Mutating a minibinder against a Nostoc pentapeptide repeat protein

The target was a pentapeptide repeat-containing protein from Nostoc, possibly a single domain of it.

Target sequence: MDAEELLRRYAAGERDFTRVDLEGSNLSGSNLSGSNLSRAQLAWVNLGGADLTGADLTGADLTGADLTGSDLTGADLTGADLTGADLTGNLMDNTLYCNTTLPDGAIIVEATYFD

The 89-residue starting binder: DNSGGYSKEELKEIIKKAIKEEAEKFPLEKIWEEVKDPKEKEGFAALLIFKLKENVPELKGVSMKVLKEVVEELLESGEIEVPEELANQ

In silico complex, binder last:
């Protein structure tokens, strides 16, 4: 599934995108609020300015992802890998981190909510 | 894709200068140790880019895609020294 098909399915009301492989895809400015993206392959994806509010990103590979200016309010990043991701300008209110690899490579082991 | 107004060759020179002149901010061996897993080169490049954007103002506006291409070329050419473990692969 590519980014165009993902967004078409989302517009049609689909929310379950578990394990999709979108590595390197361009999803900038997209609305993905409430999506289940658990275990998705999102390395080097462009999600700049995207709406990811309430998204399930548990176990997702976000290595090197562009998340600049995205809204992660209420998202679940448990087990996600954000190594090298760019989070500049993000909204992260009530975003859940647990066993999450941060952009600097540090791992948050205990459940933490950022605001 | 935003290159911050720089050509690919200009970005290469900016990155090489930063790593050479500010080596304490770019500890390549430590960066390599933090990403030792099946994603060896990809994780290394991602973390290096994060540190570059954090410490080099000229690179803050450059897209991850452009920086990935530039950093990977520098690694392939050997213009950036890599940890001995990576070089022996």
């Amino acid at each position: 599934m590519d980014a165009e098909e993902l967004l078409r399915r989302y517009a049609a009301g689909e929310r379950d995108f578990t394990r999709v492989d979108l590595e390197g895809s361009n999803l900038s400015g997209s609305n993905l609020s409430g999506s289940n993206l658990s275990r998705a392959q999102l390395a080097w994806v462009n999600l700049g300015g995207a709406d990811l509010t309430g998204a399930d990103l548990t176990g997702a590979d976000l290595t090197g992802a562009d998340l600049t200016g995205s809204d992660l309010t209420g998202a679940d990043l448990t087990g996600a890998d954000l190594t090298g991701a760019d989070l500049t300008g993000n909204l992260m209110d009530n975003t859940l981190y647990c066993n999450t690899t941060l952009p600097d490579g540090a791992i948050i082991v205990e459940a933490t909510y950022f605001d | 894709d935003n290159s911050g107004g720089y050509s690919k060759e200009e970005l290469k020179e900016i990155i090489k200068k930063a790593i050479k002149e500010e080596a304490e901010k770019f500890p390549l061996e430590k960066i390599w140790e933090e990403v030792k897993d099946p994603k060896e080169k990809e994780g290394f490049a991602a973390l290096l880019i994060f540190k570059l954007k954090e410490n080099v103002p000229e690179l803050k506006g450059v897209s991850m895609k452009v920086l990935k291409e530039v950093v990977e070329e520098l690694l392939e050419s050997g213009e950036i020294e890599v940890p001995e473990e990576l070089a022996n692969q």

The site lay mostly on target loops, which presented Trp44, Gly64, Thr83, Gly84 and Pro103 among acidic residues such as Glu23, Asp66, Asp81, Asp86 and Asp104. The binder met it mainly with helices 3 and 4. All structures and changes in binding were computed, and none was checked by experiment. Each step was compared with the baseline, the best design up to that point.

Step 1 made F50Y, which came out level in the prediction. Like the phenylalanine on binder helix 3, the tyrosine rested against the target's Gly84, Pro103 and Asp104. The added hydroxyl found no new partner, and the mutation was set aside.

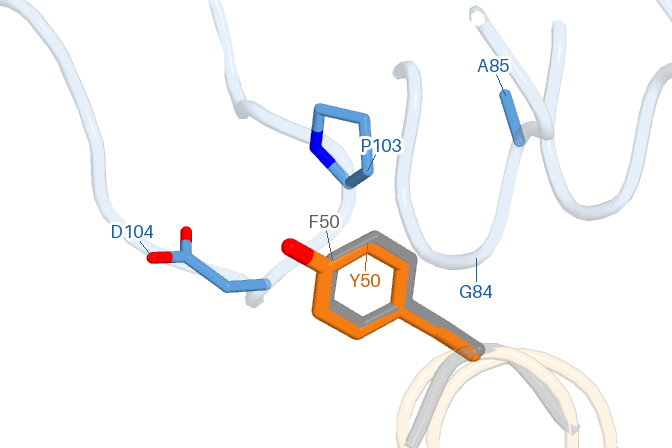
F50Y near target Gly84, Pro103 and Asp104, with the old side chain gray, the new one orange and target residues blue. In every panel, a dashed line is a polar contact in that particular model; the description keeps to bonds found in a majority of the models.

Step 2 tried K68R on helix 4, and the prediction hardly moved. Arginine kept the lysine's contact with target Trp44 and added a salt bridge to Glu23. An exposed ion pair may only repay the cost of shedding water. Lys68 stayed.

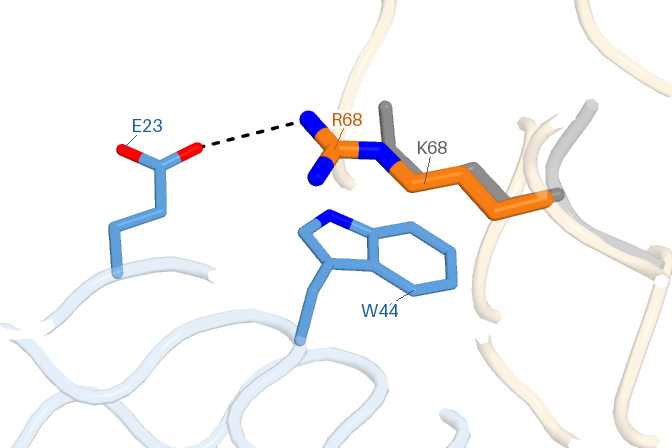
K68R with target Glu23 and Trp44.

Step 3, L28M, came out ahead in the prediction and became the baseline. Neither side chain at this helix 2 position touched the target consistently, so the contacts did not explain the gain.

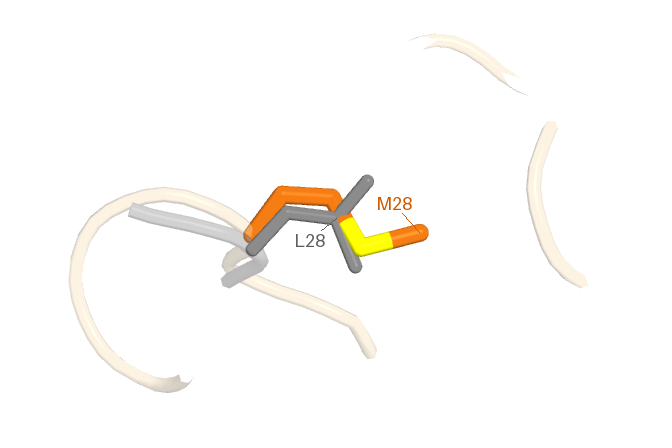
L28M, with no target residue close enough to draw.

Step 4 paired E34S with K60R and tied with the baseline in the prediction. Serine gave up the slight contact between binder Glu34, on helix 2, and target Asp104, while loop position 60 had no lasting contact either way. Neither was kept.

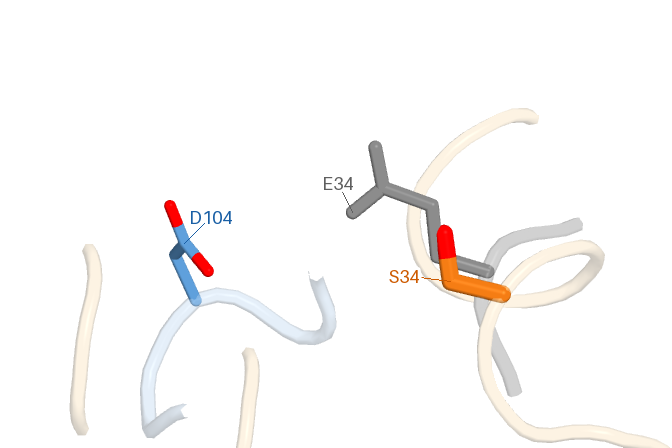
E34S beside target Asp104.

In step 5, A46V with L47F fell far behind in the prediction, leaving no reliable bound arrangement. On binder helix 3, Ala46 had fitted against target Trp44 and Thr83, and Leu47 against Thr83 and Asp104. The bulkier pair may have crowded this close approach, though neither could be blamed alone.

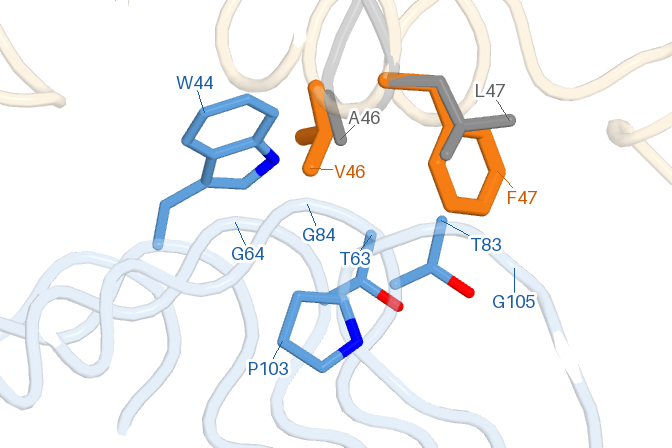
L47F and A46V laid onto the earlier pose, near target Trp44, Thr83 and Pro103.

Step 6 combined A46L and M64K, which came out far behind in the prediction and could not be placed with confidence. Binder Met64, on helix 4, had lain across target Trp44, Gly64, Asp66 and Asp86. Lysine might seem suited to those aspartates, but burying its charge, or fitting leucine into an alanine's space, could have been costly.

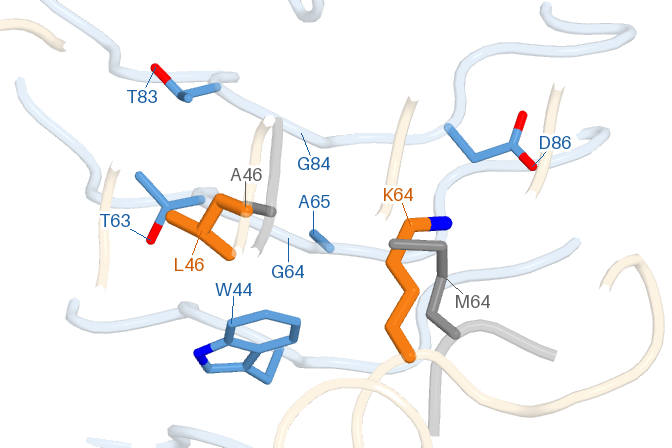
M64K and A46L near target Trp44, Gly64, Thr83 and Asp86.

Step 7 introduced L47G and F50I, and the prediction put them far behind, with no trustworthy pose. Glycine removed the side chain that met target Thr83 and Asp104, and tends to loosen helices. Isoleucine took away the flat ring against Pro103. Either change could have undermined the fit.

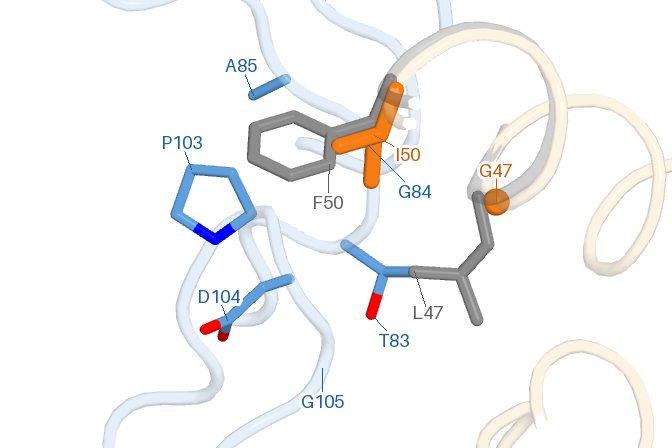
F50I and L47G laid onto the earlier pose, near target Thr83, Pro103 and Asp104.

Step 8 returned to F50Y, now with Met28 in the binder, and finished even in the prediction. Both rings lay against target Pro103 and Asp104, suggesting that the hydroxyl mattered little. The baseline was unchanged.

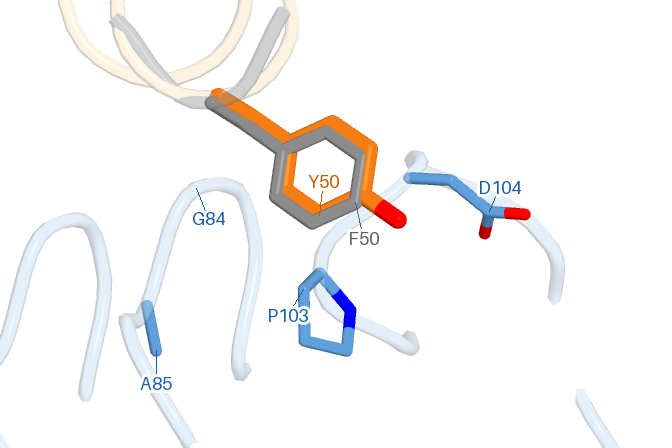
F50Y beside target Pro103 and Asp104.

Step 9, K68Y, came out behind in the prediction. Tyrosine still touched target Trp44, and binder Lys65 gained a hydrogen bond to the backbone of target Gly24. Since arginine had been tolerated, a flexible, positive side chain may have suited this acidic surface better than a ring.

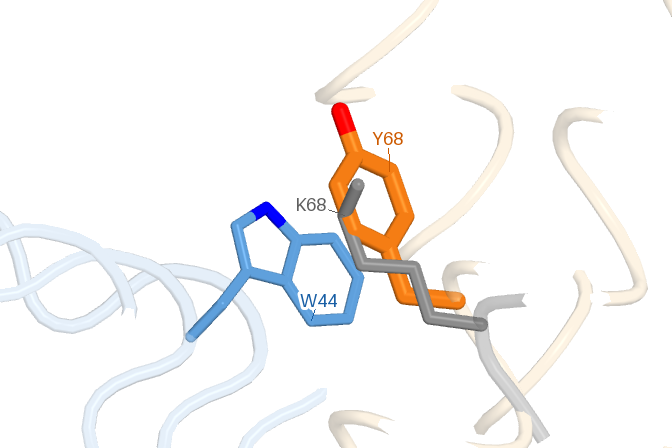
K68Y next to target Trp44.

With E42L and A46V, step 10 landed far behind in the prediction and gave no dependable complex. Leucine removed the like-charge pairing of binder Glu42, on helix 3, with target Glu23, but any relief was outweighed. Every variant that enlarged Ala46 had lost its pose, hinting at tight space, although each carried another mutation.

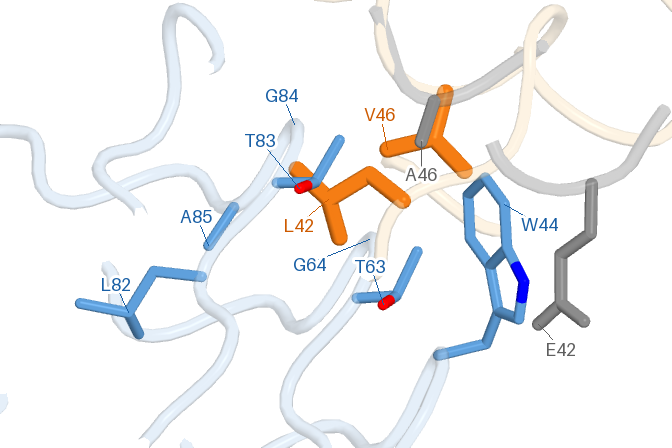
A46V and E42L laid onto the earlier pose, near target Trp44, Thr63 and Thr83.

Step 11 joined F50Y to M64Q and came out ahead in the prediction. Glutamine kept the methionine's contacts and added hydrogen bonds to the backbone of target Gly64 and Gly84, where the lack of side chains leaves the main chain accessible. Because F50Y alone had been neutral, the gain probably came from this amide. Both mutations entered the baseline.

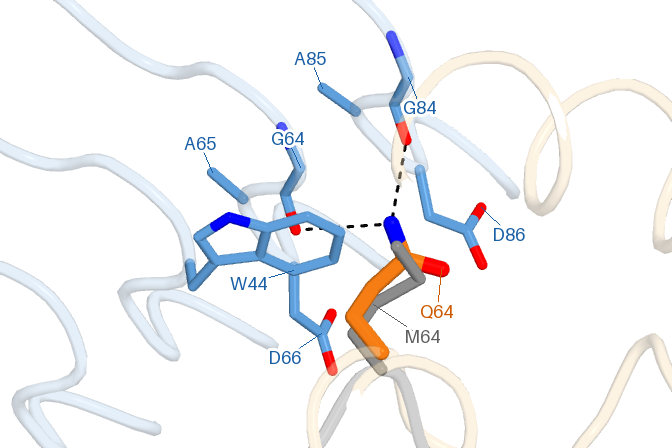
M64Q with target Trp44, Gly64, Asp66, Gly84 and Asp86.

Step 12 tested E42Y, which dropped behind in the prediction. Tyrosine ended the like-charge pairing with target Glu23 and still touched Trp44, but lost the glutamate's hydrogen bond to it. Binder Lys36, in a loop, also lost its salt bridge to target Asp81 and its contacts with Thr101. Those losses plausibly outweighed the reduced repulsion.

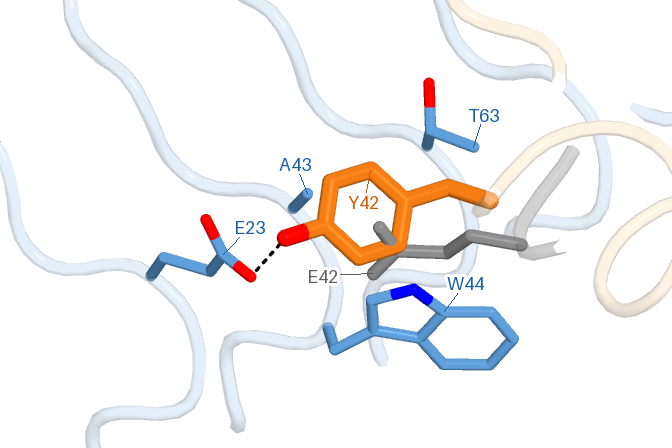
E42Y near target Glu23, Trp44 and Thr63.

In step 13, P27D and L86F moved ahead in the prediction, and both were kept. Neither binder position, in a loop and helix 5 respectively, made lasting target contact. Elsewhere, binder Lys36 lost its hydrogen bond to Thr101, Leu47 its contact with Thr83, and Gln64 its contact with Trp44. The interface therefore offered no explanation.

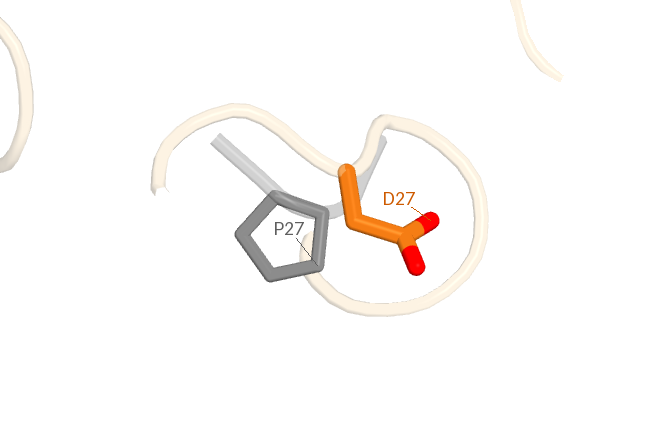
P27D, with no target residue within drawing range.

Step 14 made A45I and L75I, came out ahead in the prediction, and became the baseline. On binder helix 3, Ala45 had only grazed target Trp44, whereas isoleucine settled against it, and binder Gln64 regained its contact there. Covering more of the indole was a plausible benefit, but L75I, on helix 4 without steady target contact, may have contributed.

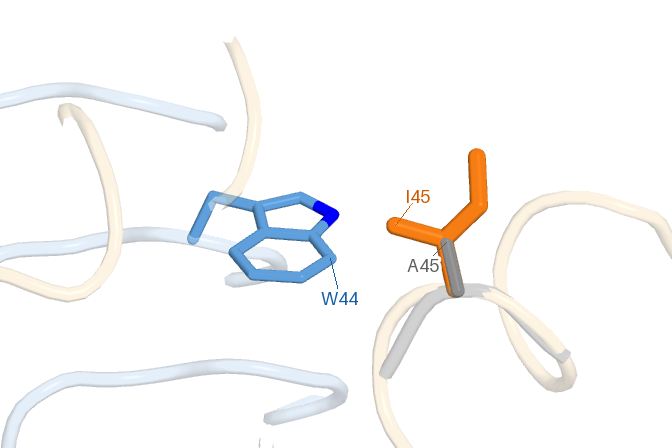
A45I against target Trp44.

Step 15, L47V with K68Q, ended far behind in the prediction. The shorter valine only brushed target Thr83, Gly84, Pro103 and Asp104, where leucine had sat firmly against Asp104. Glutamine still met Trp44 but carried no charge. Lost reach, lost charge or both could have been responsible.

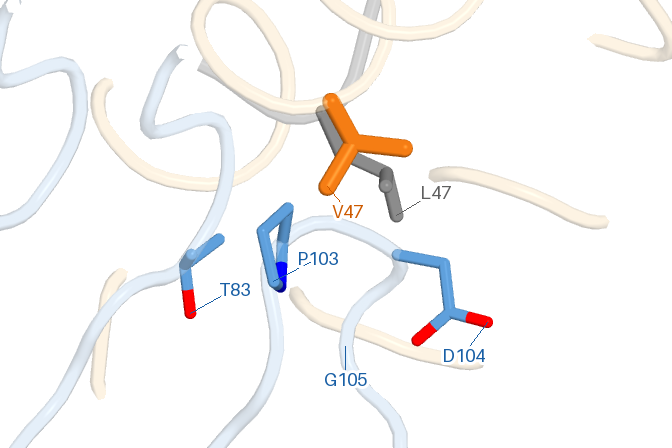
L47V near target Thr83, Pro103 and Asp104.

Step 16 brought in Q64N and K68F, which trailed far behind in the prediction. Asparagine kept the backbone hydrogen bonds but no longer reached target Asp66 and Asp86, while phenylalanine stayed against Trp44. Binder Ile45 lost Trp44, although Leu47 gained Thr83 and Lys65 bonded to the Gly24 backbone. The hydrogen bonds evidently could not offset the shorter amide, the uncharged ring or both.

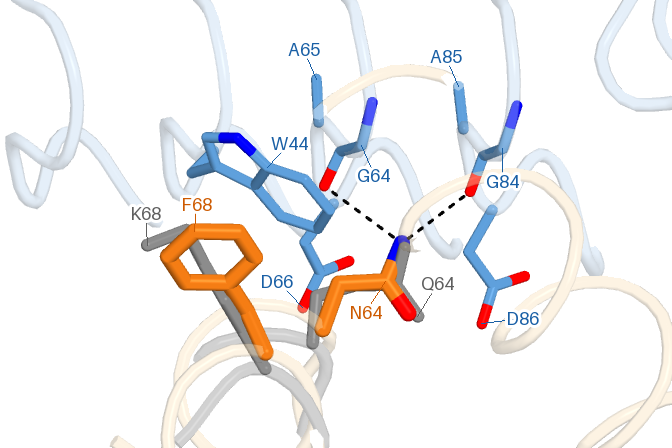
Q64N and K68F near target Trp44, Gly64, Asp66, Gly84 and Asp86.

For step 17, L47A and Y50A came out far behind in the prediction. The alanines reached only target Gly84, position 47 faintly, giving up Pro103 and Asp104, and binder Lys36 slipped off Thr101. This patch appeared to need larger side chains.

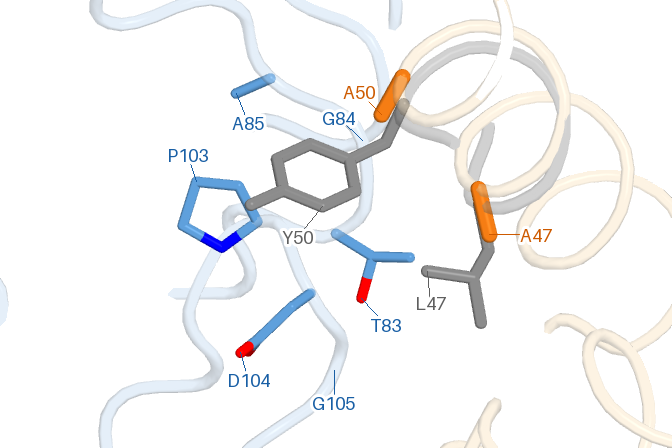
Y50A and L47A near target Gly84, Pro103 and Asp104.

Step 18 combined I49Y and Y50N, and the prediction left them far behind, without a credible docked structure. Binder Ile49, on helix 3, had lain against target Trp44, and Tyr50 against Pro103 and Asp104. Crowding the tryptophan or uncovering the proline could each have been the cause.

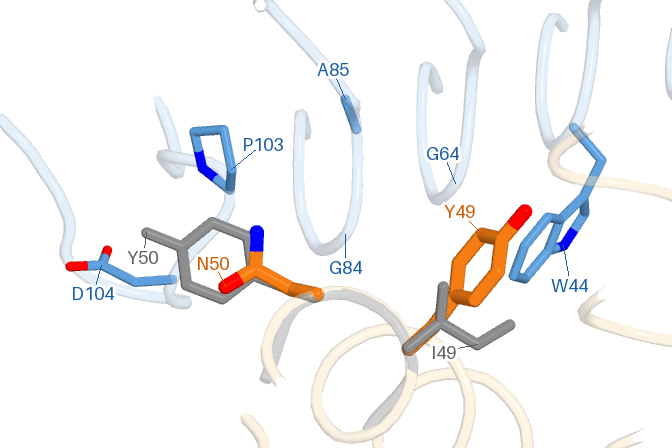
Y50N and I49Y near target Trp44, Pro103 and Asp104.

The best design was the step 14 baseline, carrying P27D, L28M, A45I, F50Y, M64Q, L75I and L86F. It came out far ahead of the start in the prediction, with a confidently modelled interface.

Final sequence: DNSGGYSKEELKEIIKKAIKEEAEKFDMEKIWEEVKDPKEKEGFIALLIYKLKENVPELKGVSQKVLKEVVEELIESGEIEVPEEFANQ

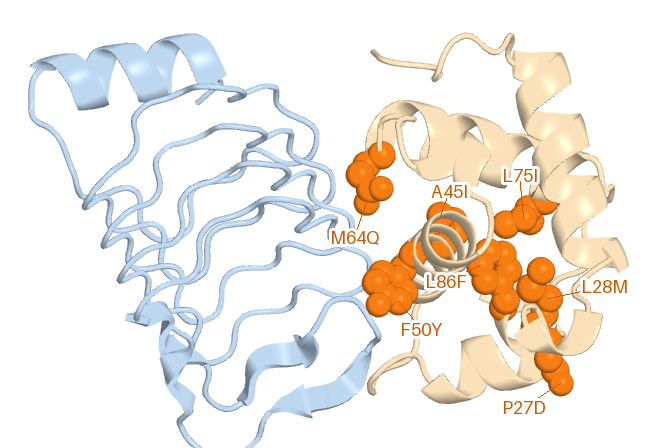
The final complex, with the target pale blue, the binder pale orange and side chains that differ from the start as orange spheres.

For this target, the predictions favored surrounding Trp44 with binder Glu42, Ile45, Ala46, Ile49, Gln64 and Lys68. They preferred a small residue at 46, leucine at 47 against target Asp104, and phenylalanine or tyrosine at 50 over Pro103. At binder position 64 they favored a long, neutral amide that bonded to the target's glycine backbones while reaching Asp66 and Asp86. Lysine or arginine suited 68, and binder Lys36 and Lys53 paired with target Asp81 and Asp86, though neither was mutated. The changes to avoid, judging largely from paired mutations, were enlarging 46, shrinking 47, removing the ring at 50, dropping the charge at 68, and trading Glu42 for a hydrophobic or aromatic residue despite its acidic neighbours.